# Reading the interface of a nanobody on a ferredoxin

The surface covered by this binder is mostly greasy: strands rich in isoleucine, with exposed backbone along their edges. Beside them lies a more polar patch with glycines and two aspartates. It belongs to the ferredoxin subunit of the toluene 1,2-dioxygenase system from Chloroflexota, a small electron-carrying protein. The binder is a nanobody, a single antibody domain that makes contact through three loops, CDR1, CDR2 and CDR3.

Target sequence: MDIGDRPIVIFNIAGRLFAIGDVCTHDDGPLGDGELDGYNIVCPRHGAEFDVRSGKVMKMPAVVDVPAYPVRVTDGTIQIGIPKEQA

Starting nanobody sequence: QVQLQESGGGLVQAGGSLRLSCAASGRTSSIFLMGWFRQAPGKEREFVATIYWIGGSTYYTDSVKGRFTISRDNAKNTVYLQMNSLKPDDTAVYYCAATLRFRNPRNDERLYQYWGQGTQVTVSS

This is the structural model for those sequences.
């Protein structure tokens, strides 16, 4: 799996994979260190929430979405797509 | 959210074999990686081996390649570490570790969220 230098975190939720930017848009902290509540990742510092399926902000104090990346498994290898017009 | 219980440690002569087991409970369908670290006396804890829950790919630290095999029993939510051709340098407390999310690198202990209590492996010469 090659995600380069990008700060990306990948979650497994009951066998489905979701990839988002690992930088909370409120405080720039590592978003993946938070707790999952359903599909929402809860930033550990101030409790901002983001939907891991889309990267959309779901709860203050964040107001800016994080990037979301398509994920697929091919021949046992996890692949992450670069978000462009195919995102 | 995941509890881990190791078993199978013990005393063995150099050249011998042991098989460690780690049973997982809780949110086991959401495990991303599950694997093993070890800590010898006076040393920092080091990565040994890990297995991806999806796809089943395995990774090993160089010093154990060809001697250790990590595997998974899908029905029992259990990973195994088969340790062959054991050397005195393999003496350590072995810890099972798991994570529900991934970021690089896979061998960084900070990636792993859940840990067992450890099982002692002692290899005598």
């Amino acid at each position: 799996m090659d995600i380069g230098d990008r700060p990306i975190v990948i979650f497994n939720i009951a066998g489905r994979l979701f990839a988002i930017g690992d930088v909370c848009t409120h405080d720039d902290g590592p978003l993946g260190d938070g707790e999952l509540d359903g599909y929402n990742i809860v930033c550990p510092r101030h409790g901002a929430e983001f939907d891991v399926r889309s990267g959309k902000v779901m709860k203050m104090p964040a107001v800016v979405d994080v990037p979301a990346y398509p994920v697929r498994v091919t021949d046992g290898t996890i692949q992450i797509g670069i978000p462009k017009e195919q995102a | 959210q995941v509890q881990l219980q190791e078993s199978g440690g013990g005393l063995v002569q150099a050249g011998g074999s042991l098989r460690l087991s780690c049973a997982a409970s809780g949110r086991t369908s959401s495990i991303f990686l599950m694997g093993w670290f070890r800590q010898a006396p006076g040393k920092e804890r080091e990565f040994v081996a890990t297995i991806y829950w999806i796809g089943g790919s395995t990774y090993y630290t160089d010093s154990v390649k060809g001697r250790f095999t990590i595997s998974r029993d899908n029905a029992k939510n259990t990973v195994y570490l088969q340790m062959n051709s054991l050397k005195p340098d393999d003496t350590a407390v072995y810890y099972c570790a798991a994570t529900l999310r991934f970021r690089n690198p896979r061998n960084d202990e900070r990636l792993y969220q859940y840990w067992g209590q450890g099982t002692q492996v002692t290899v005598s010469s």

Residues are numbered sequentially along each chain. The structures here were modelled, and effects on binding were predicted by scoring those models; nothing was measured.

In the starting model, the binder's CDR3 did much of the work. Its Phe102 paired backbone to backbone with the target's Ile10 and packed against Met1 and Ile10. Its Arg103 formed salt bridges with the target's Asp22 and Asp33, and its Arg101 bridged to Asp33 while packing on Val9 and Phe11. From CDR1, Phe32 packed on Ile10, Leu17 and Ile78. From CDR2, Ile54 reached Leu17 and Val73. Each step below altered the running best, the most favorably predicted design up to that point.

## I31L + N104W

The first step joined a substitution in CDR1 to one in CDR3. The pair was predicted to bind more tightly than the start, and it became the running best. Leu31 kept the backbone hydrogen bond to the target's Asn12 that Ile31 had made. Asn104 had packed only on Ile3, whereas Trp104 packed on Ile3, Ile10, Ile78 and Ile80. A broad aromatic ring probably suits this isoleucine cluster better than a small polar side chain, though the two substitutions were not separated.

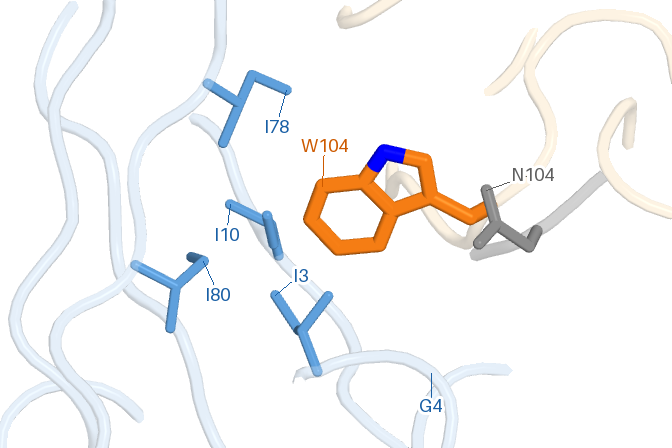
Close-up of N104W, with the old side chain in gray, the new one in orange and target residues Ile3, Gly4, Ile10, Ile78 and Ile80 in blue. Throughout, dashed lines are the polar contacts of just the one model drawn; the description keeps to bonds found in a majority of the models.

## S30L + F102Y

Next came Leu at CDR1 position 30 and Tyr at CDR3 position 102. Together they were predicted to bind more weakly, so the running best stayed. Ser30 had used its side chain to hydrogen-bond to Asn12's backbone; Leu30 packed on Ile13 and Leu36 instead. Tyr102 kept the backbone pairing with Ile10 but exchanged packing on Ile78 for packing on Met1. The added hydroxyl may sit poorly on so greasy a surface.

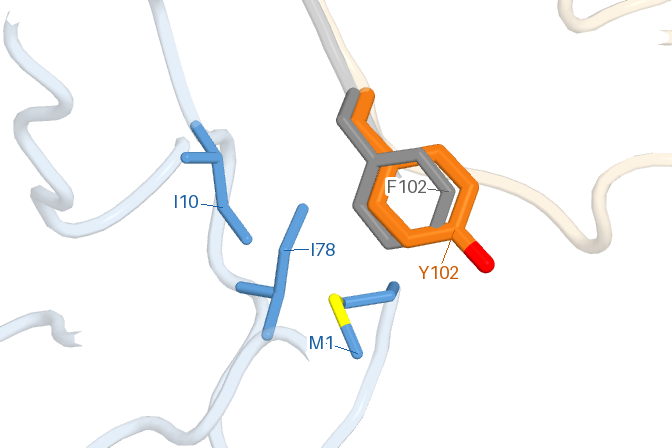
Close-up of F102Y, with target residues Met1, Ile10 and Ile78.

## I54L + F102W

This step put Leu at CDR2 position 54 and Trp at position 102. It was predicted to be strongly harmful and was not carried forward. Leu54 kept Ile54's packing on Asn12 and Gly15 and added Leu17, so that contact does not explain the loss. Trp102 still paired with Ile10 but no longer packed on Ile78, and neighboring Trp104 lost its own packing on Ile10. Trp102 may simply have been too large here.

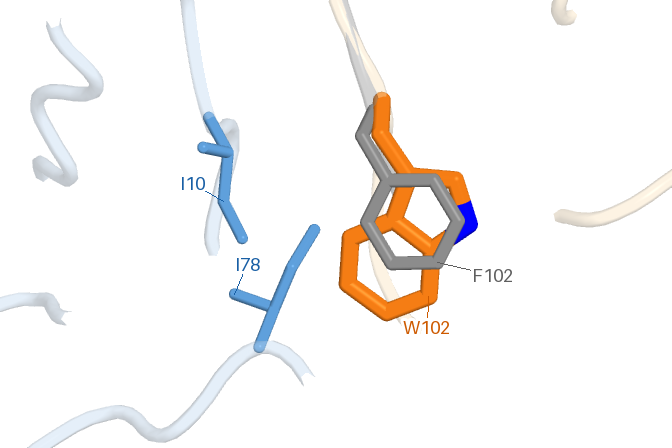
Close-up of F102W, with target residues Ile10 and Ile78.

## L31G + F102Y

Here Gly replaced Leu31, and Tyr102 returned in new company. The prediction was much weaker binding, and the running best was kept. The model settled on no trustworthy arrangement, so the new contacts cannot be read. Before the change, Leu31 gave a backbone hydrogen bond to Asn12. Tyr102 had fared less badly beside Leu30, which draws suspicion to Gly31; glycine's extra flexibility may have loosened the loop.

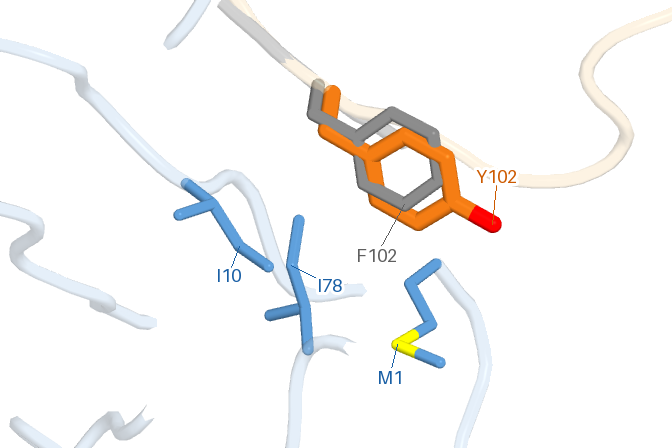
Close-up of F102Y, with target residues Met1, Ile10 and Ile78.

## L33Q + I54G

Gln replaced Leu33 in CDR1, and Gly replaced Ile54 in CDR2. This pair was predicted to be severely harmful, and neither change was retained. Leu33 had no steady contact with the target, while Ile54 packed on Asn12 and Gly15. No reliable new interface emerged. Both substitutions removed a greasy side chain, which is a plausible reason, but the step cannot say which loss mattered more.

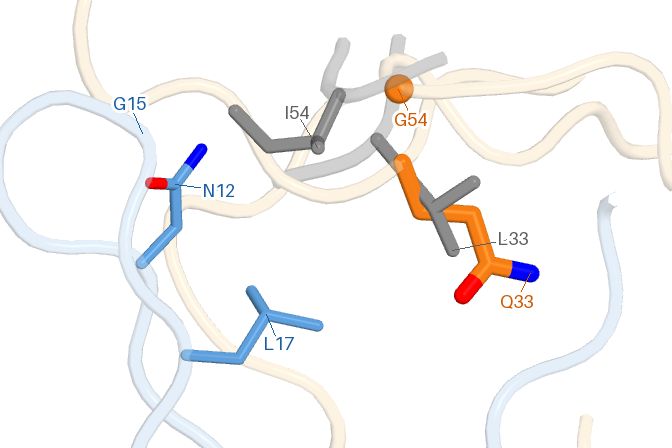
Close-up of I54G and L33Q, with target residues Asn12, Gly15 and Leu17.

## R27F + S30R + F102L

Three substitutions came together: Phe27 and Arg30 in CDR1, and Leu102 in CDR3. The trio was predicted to bind far more weakly, leaving the running best in place. Arg27's side chain had hydrogen-bonded to the backbone of Leu36, and Phe27 made no steady contact. Arg30 packed on Leu36 but gave up Ser30's bond to Asn12. Leu102 kept the pairing and packing with Ile10, though not the packing on Ile78. Losing Arg27's polar contact may have contributed.

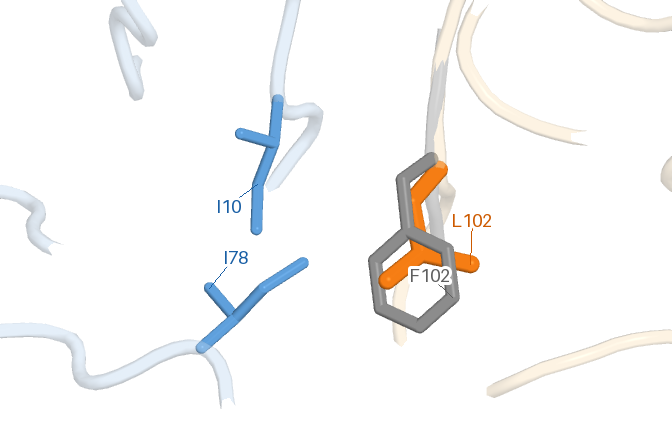
Close-up of F102L, with target residues Ile10 and Ile78.

## L31S + F32W

Two neighbors in CDR1 changed, to Ser31 and Trp32. The prediction was much weaker binding, so both were dropped. Phe32 had been a busy residue, packing on Ile10, Phe11, Asn12, Leu17 and Ile78. The altered design gave no dependable pose in which to look for replacements. Trp32 may have been too bulky for that crowded site, but Ser31, small and polar, could equally be to blame.

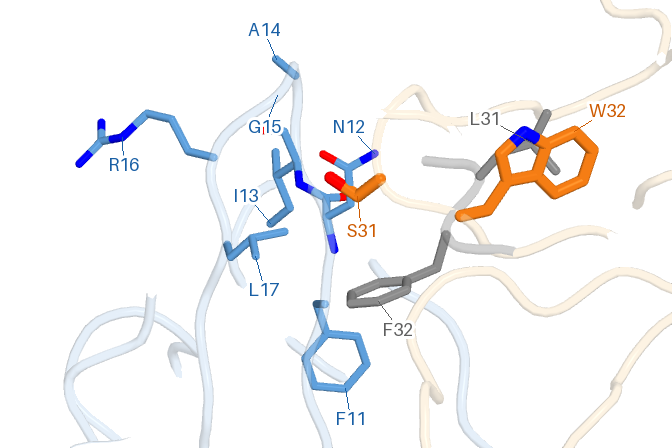
Close-up of F32W and L31S, with the variant laid onto the earlier design's pose and target residues Phe11 to Leu17.

## F32L + F102V

This step replaced two aromatic side chains, giving Leu32 and Val102. It was predicted to be highly harmful and went no further. In the running best, Phe32 touched five target residues, and Phe102 packed on Ile10 and Ile78 beside its backbone pairing. The model of the variant was too uncertain to show what remained. Both replacements were smaller, so lost greasy contact is a likely reason, with the shares unknown.

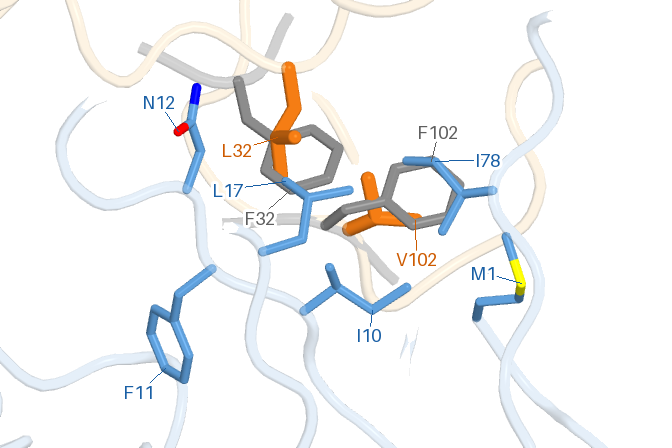
Close-up of F32L and F102V, with target residues Met1, Ile10, Phe11, Asn12, Leu17 and Ile78.

## S29N + I54V + L100I

One substitution was made in each loop: Asn29, Val54 and Ile100. The set was predicted to be harmless, with binding about unchanged, and the running best was retained. Asn29 gained a backbone pairing with Ala14. Val54 packed on Gly15 and Leu17, where Ile54 had packed on Asn12 and Gly15. Ile100, like Leu100, only grazed Phe11 and Asn12. Exchanging one greasy side chain for another at positions 54 and 100 probably changed little.

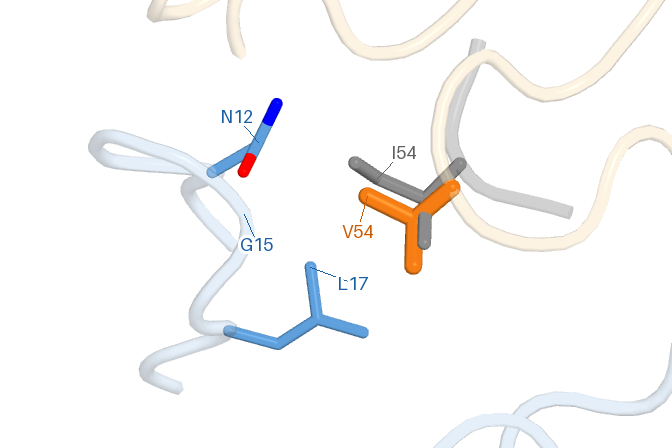
Close-up of I54V, with target residues Asn12, Gly15 and Leu17.

## R27V + R103Y

Val replaced Arg27, and Tyr replaced Arg103. Predicted binding was far weaker, and the running best stood. Arg103 had held salt bridges to both Asp22 and Asp33, while Arg27 had bonded to Leu36's backbone. The new model offered no believable interface. Tyrosine carries no positive charge to pair with the two aspartates, which probably hurt, although the loss of Arg27 is mixed into the result.

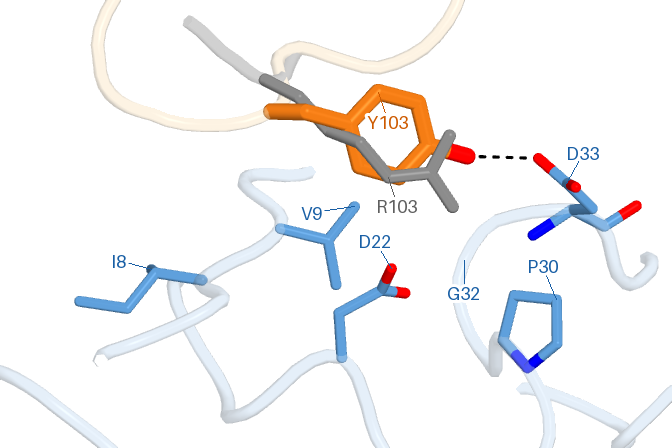
Close-up of R103Y, with target residues Ile8, Val9, Asp22, Pro30, Gly32 and Asp33.

## S57F + W104M

Phe entered CDR2 at position 57, and Met replaced Trp104. The pair was predicted to bind more weakly and was set aside. Phe57 did gain packing, on Val73, Asp75 and Gly76, where Ser57 had made only slight contact. Met104, however, lost all four isoleucines that Trp104 had covered and just grazed Asp2. The new contact in CDR2 apparently did not repay that loss.

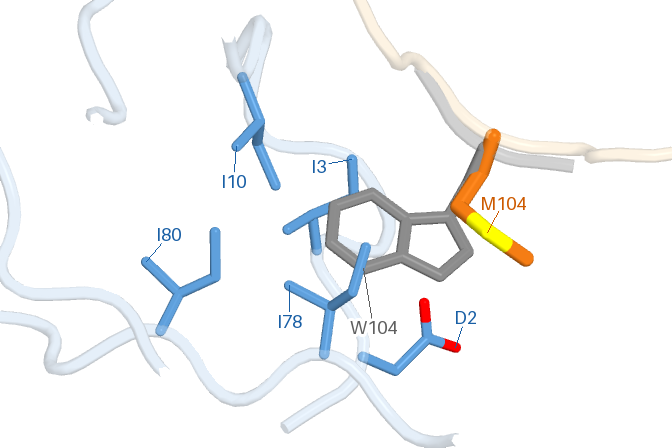
Close-up of W104M, with target residues Asp2, Ile3, Ile10, Ile78 and Ile80.

## S30G + Y52F + W104R

This step combined Gly30, Phe52 and Arg104. It was predicted to be harmful, and the running best remained. Phe52 preserved Tyr52's packing on Ile78. Gly30 lost the side-chain bond to Asn12, leaving a light touch. Arg104 found no steady partner where Trp104 had covered the isoleucines, and nearby Arg101 lost its salt bridge with Asp33. A charged side chain is probably a poor match for that greasy cluster.

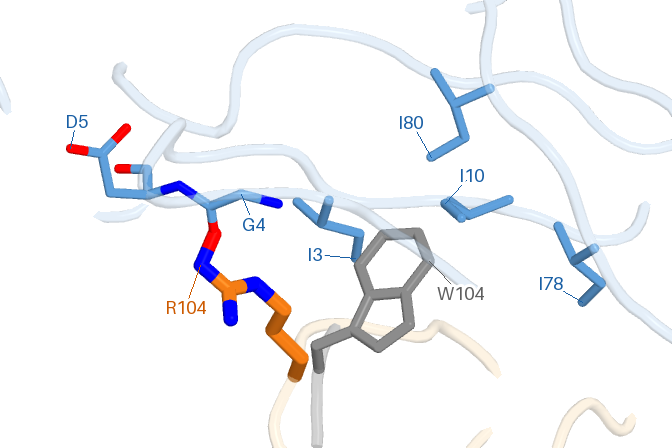
Close-up of W104R, with target residues Ile3, Gly4, Asp5, Ile10, Ile78 and Ile80.

## I54V + R103A

Val54 reappeared, this time with Ala103. The prediction was a large loss of binding, so neither was adopted. Again the model reached no confident arrangement. Val54 had been harmless in its earlier set, which points toward position 103 without proving it. Alanine has no charge with which to replace Arg103's salt bridges to Asp22 and Asp33.

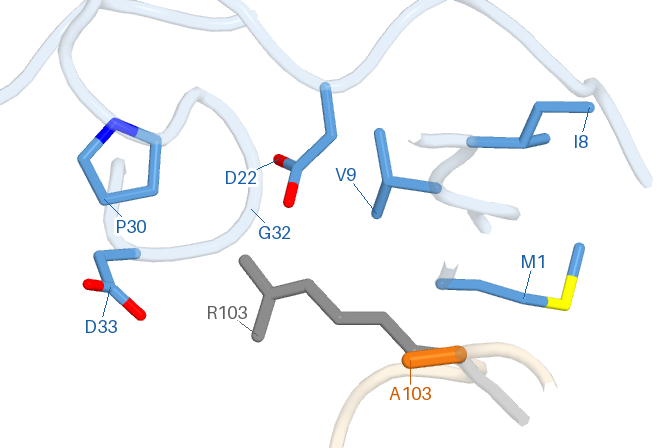
Close-up of R103A, with target residues Met1, Ile8, Val9, Asp22, Pro30, Gly32 and Asp33.

## F32M + G56E + F102L

Met32, Glu56 and Leu102 were introduced together, one in each loop. The trio was predicted to be helpful and became the running best. Met32 kept Ile10, Asn12 and Leu17 but gave up Phe11 and Ile78. Leu102 kept its pairing and packing with Ile10. Glu56 added something new, a backbone pairing with Gly76 and packing on it, where Gly56 had no steady contact. That gain may have outweighed the lost packing, but no single substitution can be credited.

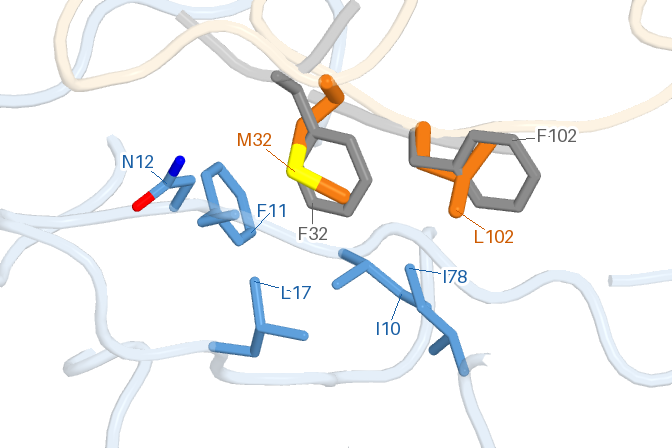
Close-up of F32M and F102L, with target residues Ile10, Phe11, Asn12, Leu17 and Ile78.

## S30G + N107T

Gly30 came back, now with Thr107 in CDR3. This pair was predicted to bind more tightly, and it was carried forward as the running best. Gly30 gave up Ser30's side-chain bond to Asn12 and kept only a light touch. Neither Asn107 nor Thr107 had a steady contact with the target. The contacts therefore do not explain the gain.

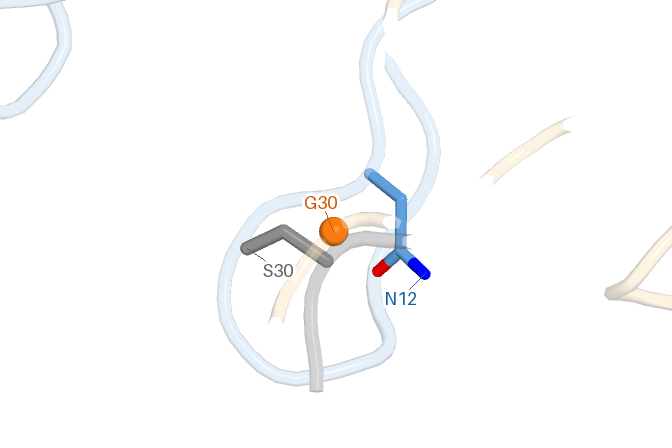
Close-up of S30G, with target residue Asn12.

## L100I + R103K

Ile replaced Leu100, and Lys replaced Arg103. Predicted binding fell sharply, and the running best was unchanged. Lys103 preserved the salt bridges to Asp22 and Asp33 as well as the packing on Val9 and Asp22, so charge alone was evidently not enough. Ile100 even gained packing on Leu36. Elsewhere, Trp104 lost Ile3 and Ile80, and Arg101 lost Val9; that reduced packing may account for part of the drop.

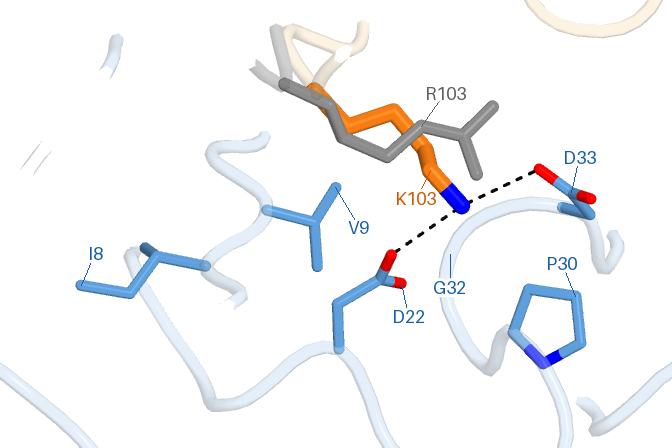
Close-up of R103K, with target residues Ile8, Val9, Asp22, Pro30, Gly32 and Asp33.

## M32F + R103N

Phe32 was restored, alongside Asn103. The combination was predicted to be severely harmful and was rejected. Phe32 recovered its packing on Phe11 and Ile78. Asn103 hydrogen-bonded to Asp33 and to Gly32's backbone, but it formed no salt bridge. Glu56 also lost its contacts with Gly76. Neutral asparagine probably could not replace the charge pairing, whatever Phe32 contributed.

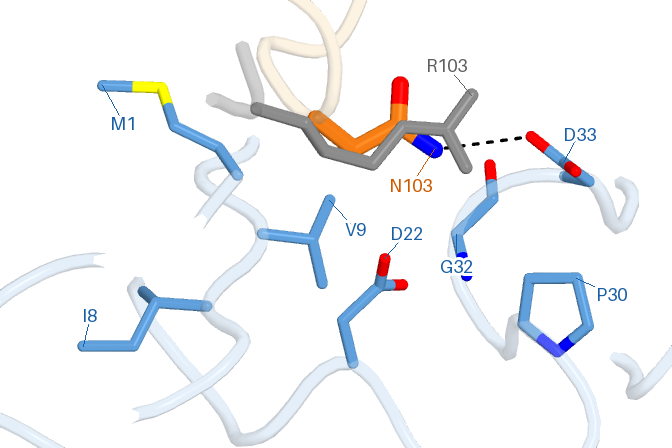
Close-up of R103N, with target residues Met1, Ile8, Val9, Asp22, Pro30, Gly32 and Asp33.

## I54L + R101S

Leu54 returned with a new partner, Ser101. Together they were predicted to bind more weakly, and the running best held. Leu54 packed on Asn12 and Leu17 just as Ile54 had. Arg101 had packed on Val9, Phe11, Gly32 and Leu36 and bonded to the backbones of Gly32 and Gly34. Ser101 kept only Phe11 and Gly32. The shorter side chain likely reached too little of the surface.

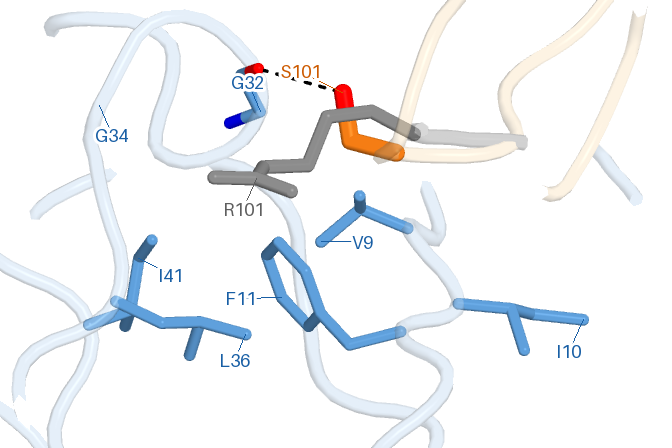
Close-up of R101S, with target residues Val9, Ile10, Phe11, Gly32, Gly34, Leu36 and Ile41.

## Y52Q + L100A + L102I

This step brought in Gln52, Ala100 and Ile102. It was predicted to be strongly harmful, and none was kept. Ile102 retained the pairing and packing with Ile10, and Ala100 gained a backbone pairing with Asn12. Gln52, though, only brushed Ile78, where Tyr52 had packed. Met32 also lost Ile10, and Glu56 lost its pairing with Gly76. Polar glutamine may suit Ile78 poorly, but the three changes cannot be untangled.

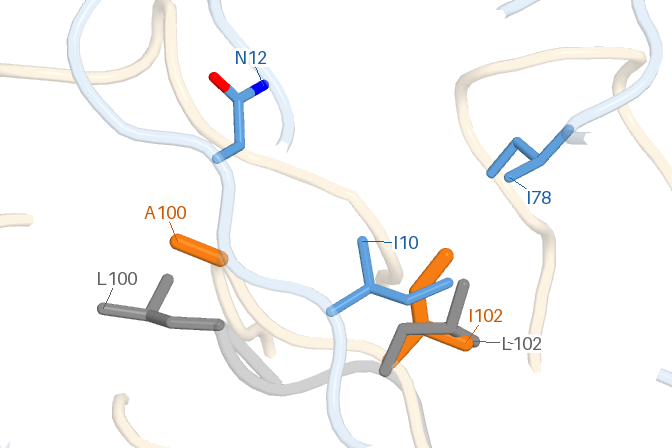
Close-up of L102I and L100A, with target residues Ile10, Asn12 and Ile78.

## The overall best design

The best design overall was the one reached with S30G + N107T. It was predicted to bind far more tightly than the start, and it carried I31L, N104W, F32M, G56E, F102L, S30G and N107T.

Best nanobody sequence: QVQLQESGGGLVQAGGSLRLSCAASGRTSGLMLMGWFRQAPGKEREFVATIYWIGESTYYTDSVKGRFTISRDNAKNTVYLQMNSLKPDDTAVYYCAATLRLRWPRTDERLYQYWGQGTQVTVSS

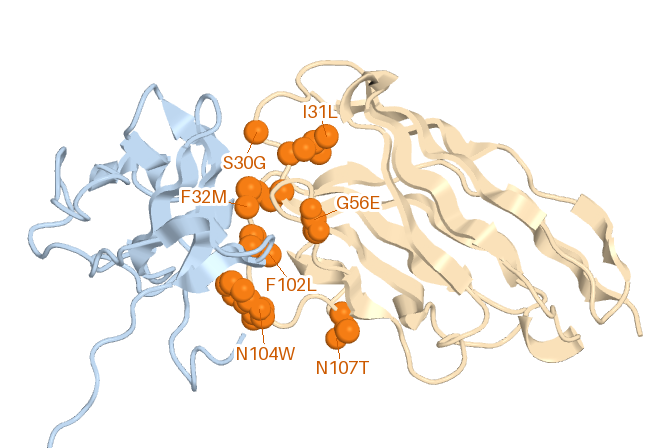
The whole final complex, with the target in pale blue, the binder in pale orange and the side chains that differ from the start as orange spheres.

## What this target wants from a binder

The predictions favored a greasy center with a positively charged edge. At position 104, they favored tryptophan over the isoleucine cluster; methionine and arginine lost that packing, each in a weaker combination. At position 103, they favored arginine facing Asp22 and Asp33. Tyrosine, alanine, asparagine and even lysine all appeared in strongly harmful pairs, so keeping the charge looked necessary but not sufficient. Arginine at 101 also looked worth keeping for its reach across Val9, Phe11 and the glycines.

Position 102 needed its backbone pairing with Ile10, but that pairing survived in several weaker designs and guaranteed nothing. Leucine worked there in the best design, yet it had also appeared in a harmful trio. At 32, methionine served well in its final setting, while tryptophan and leucine came with large losses. At 31, leucine was favored over glycine and serine. Position 54 seemed to tolerate similar greasy side chains, but glycine there was part of a severe loss. Tyrosine at 52 covered Ile78, as phenylalanine also could, and glutamine did so poorly.

Glu56 offered a useful extra contact at Gly76, though its own share of the gain was never isolated. The benefit that came with Gly30 and Thr107 remained unexplained. For a new binder, the predictions favor covering the isoleucines with large greasy side chains, keeping arginine beside the aspartates, and avoiding polar or charged groups over the greasy center.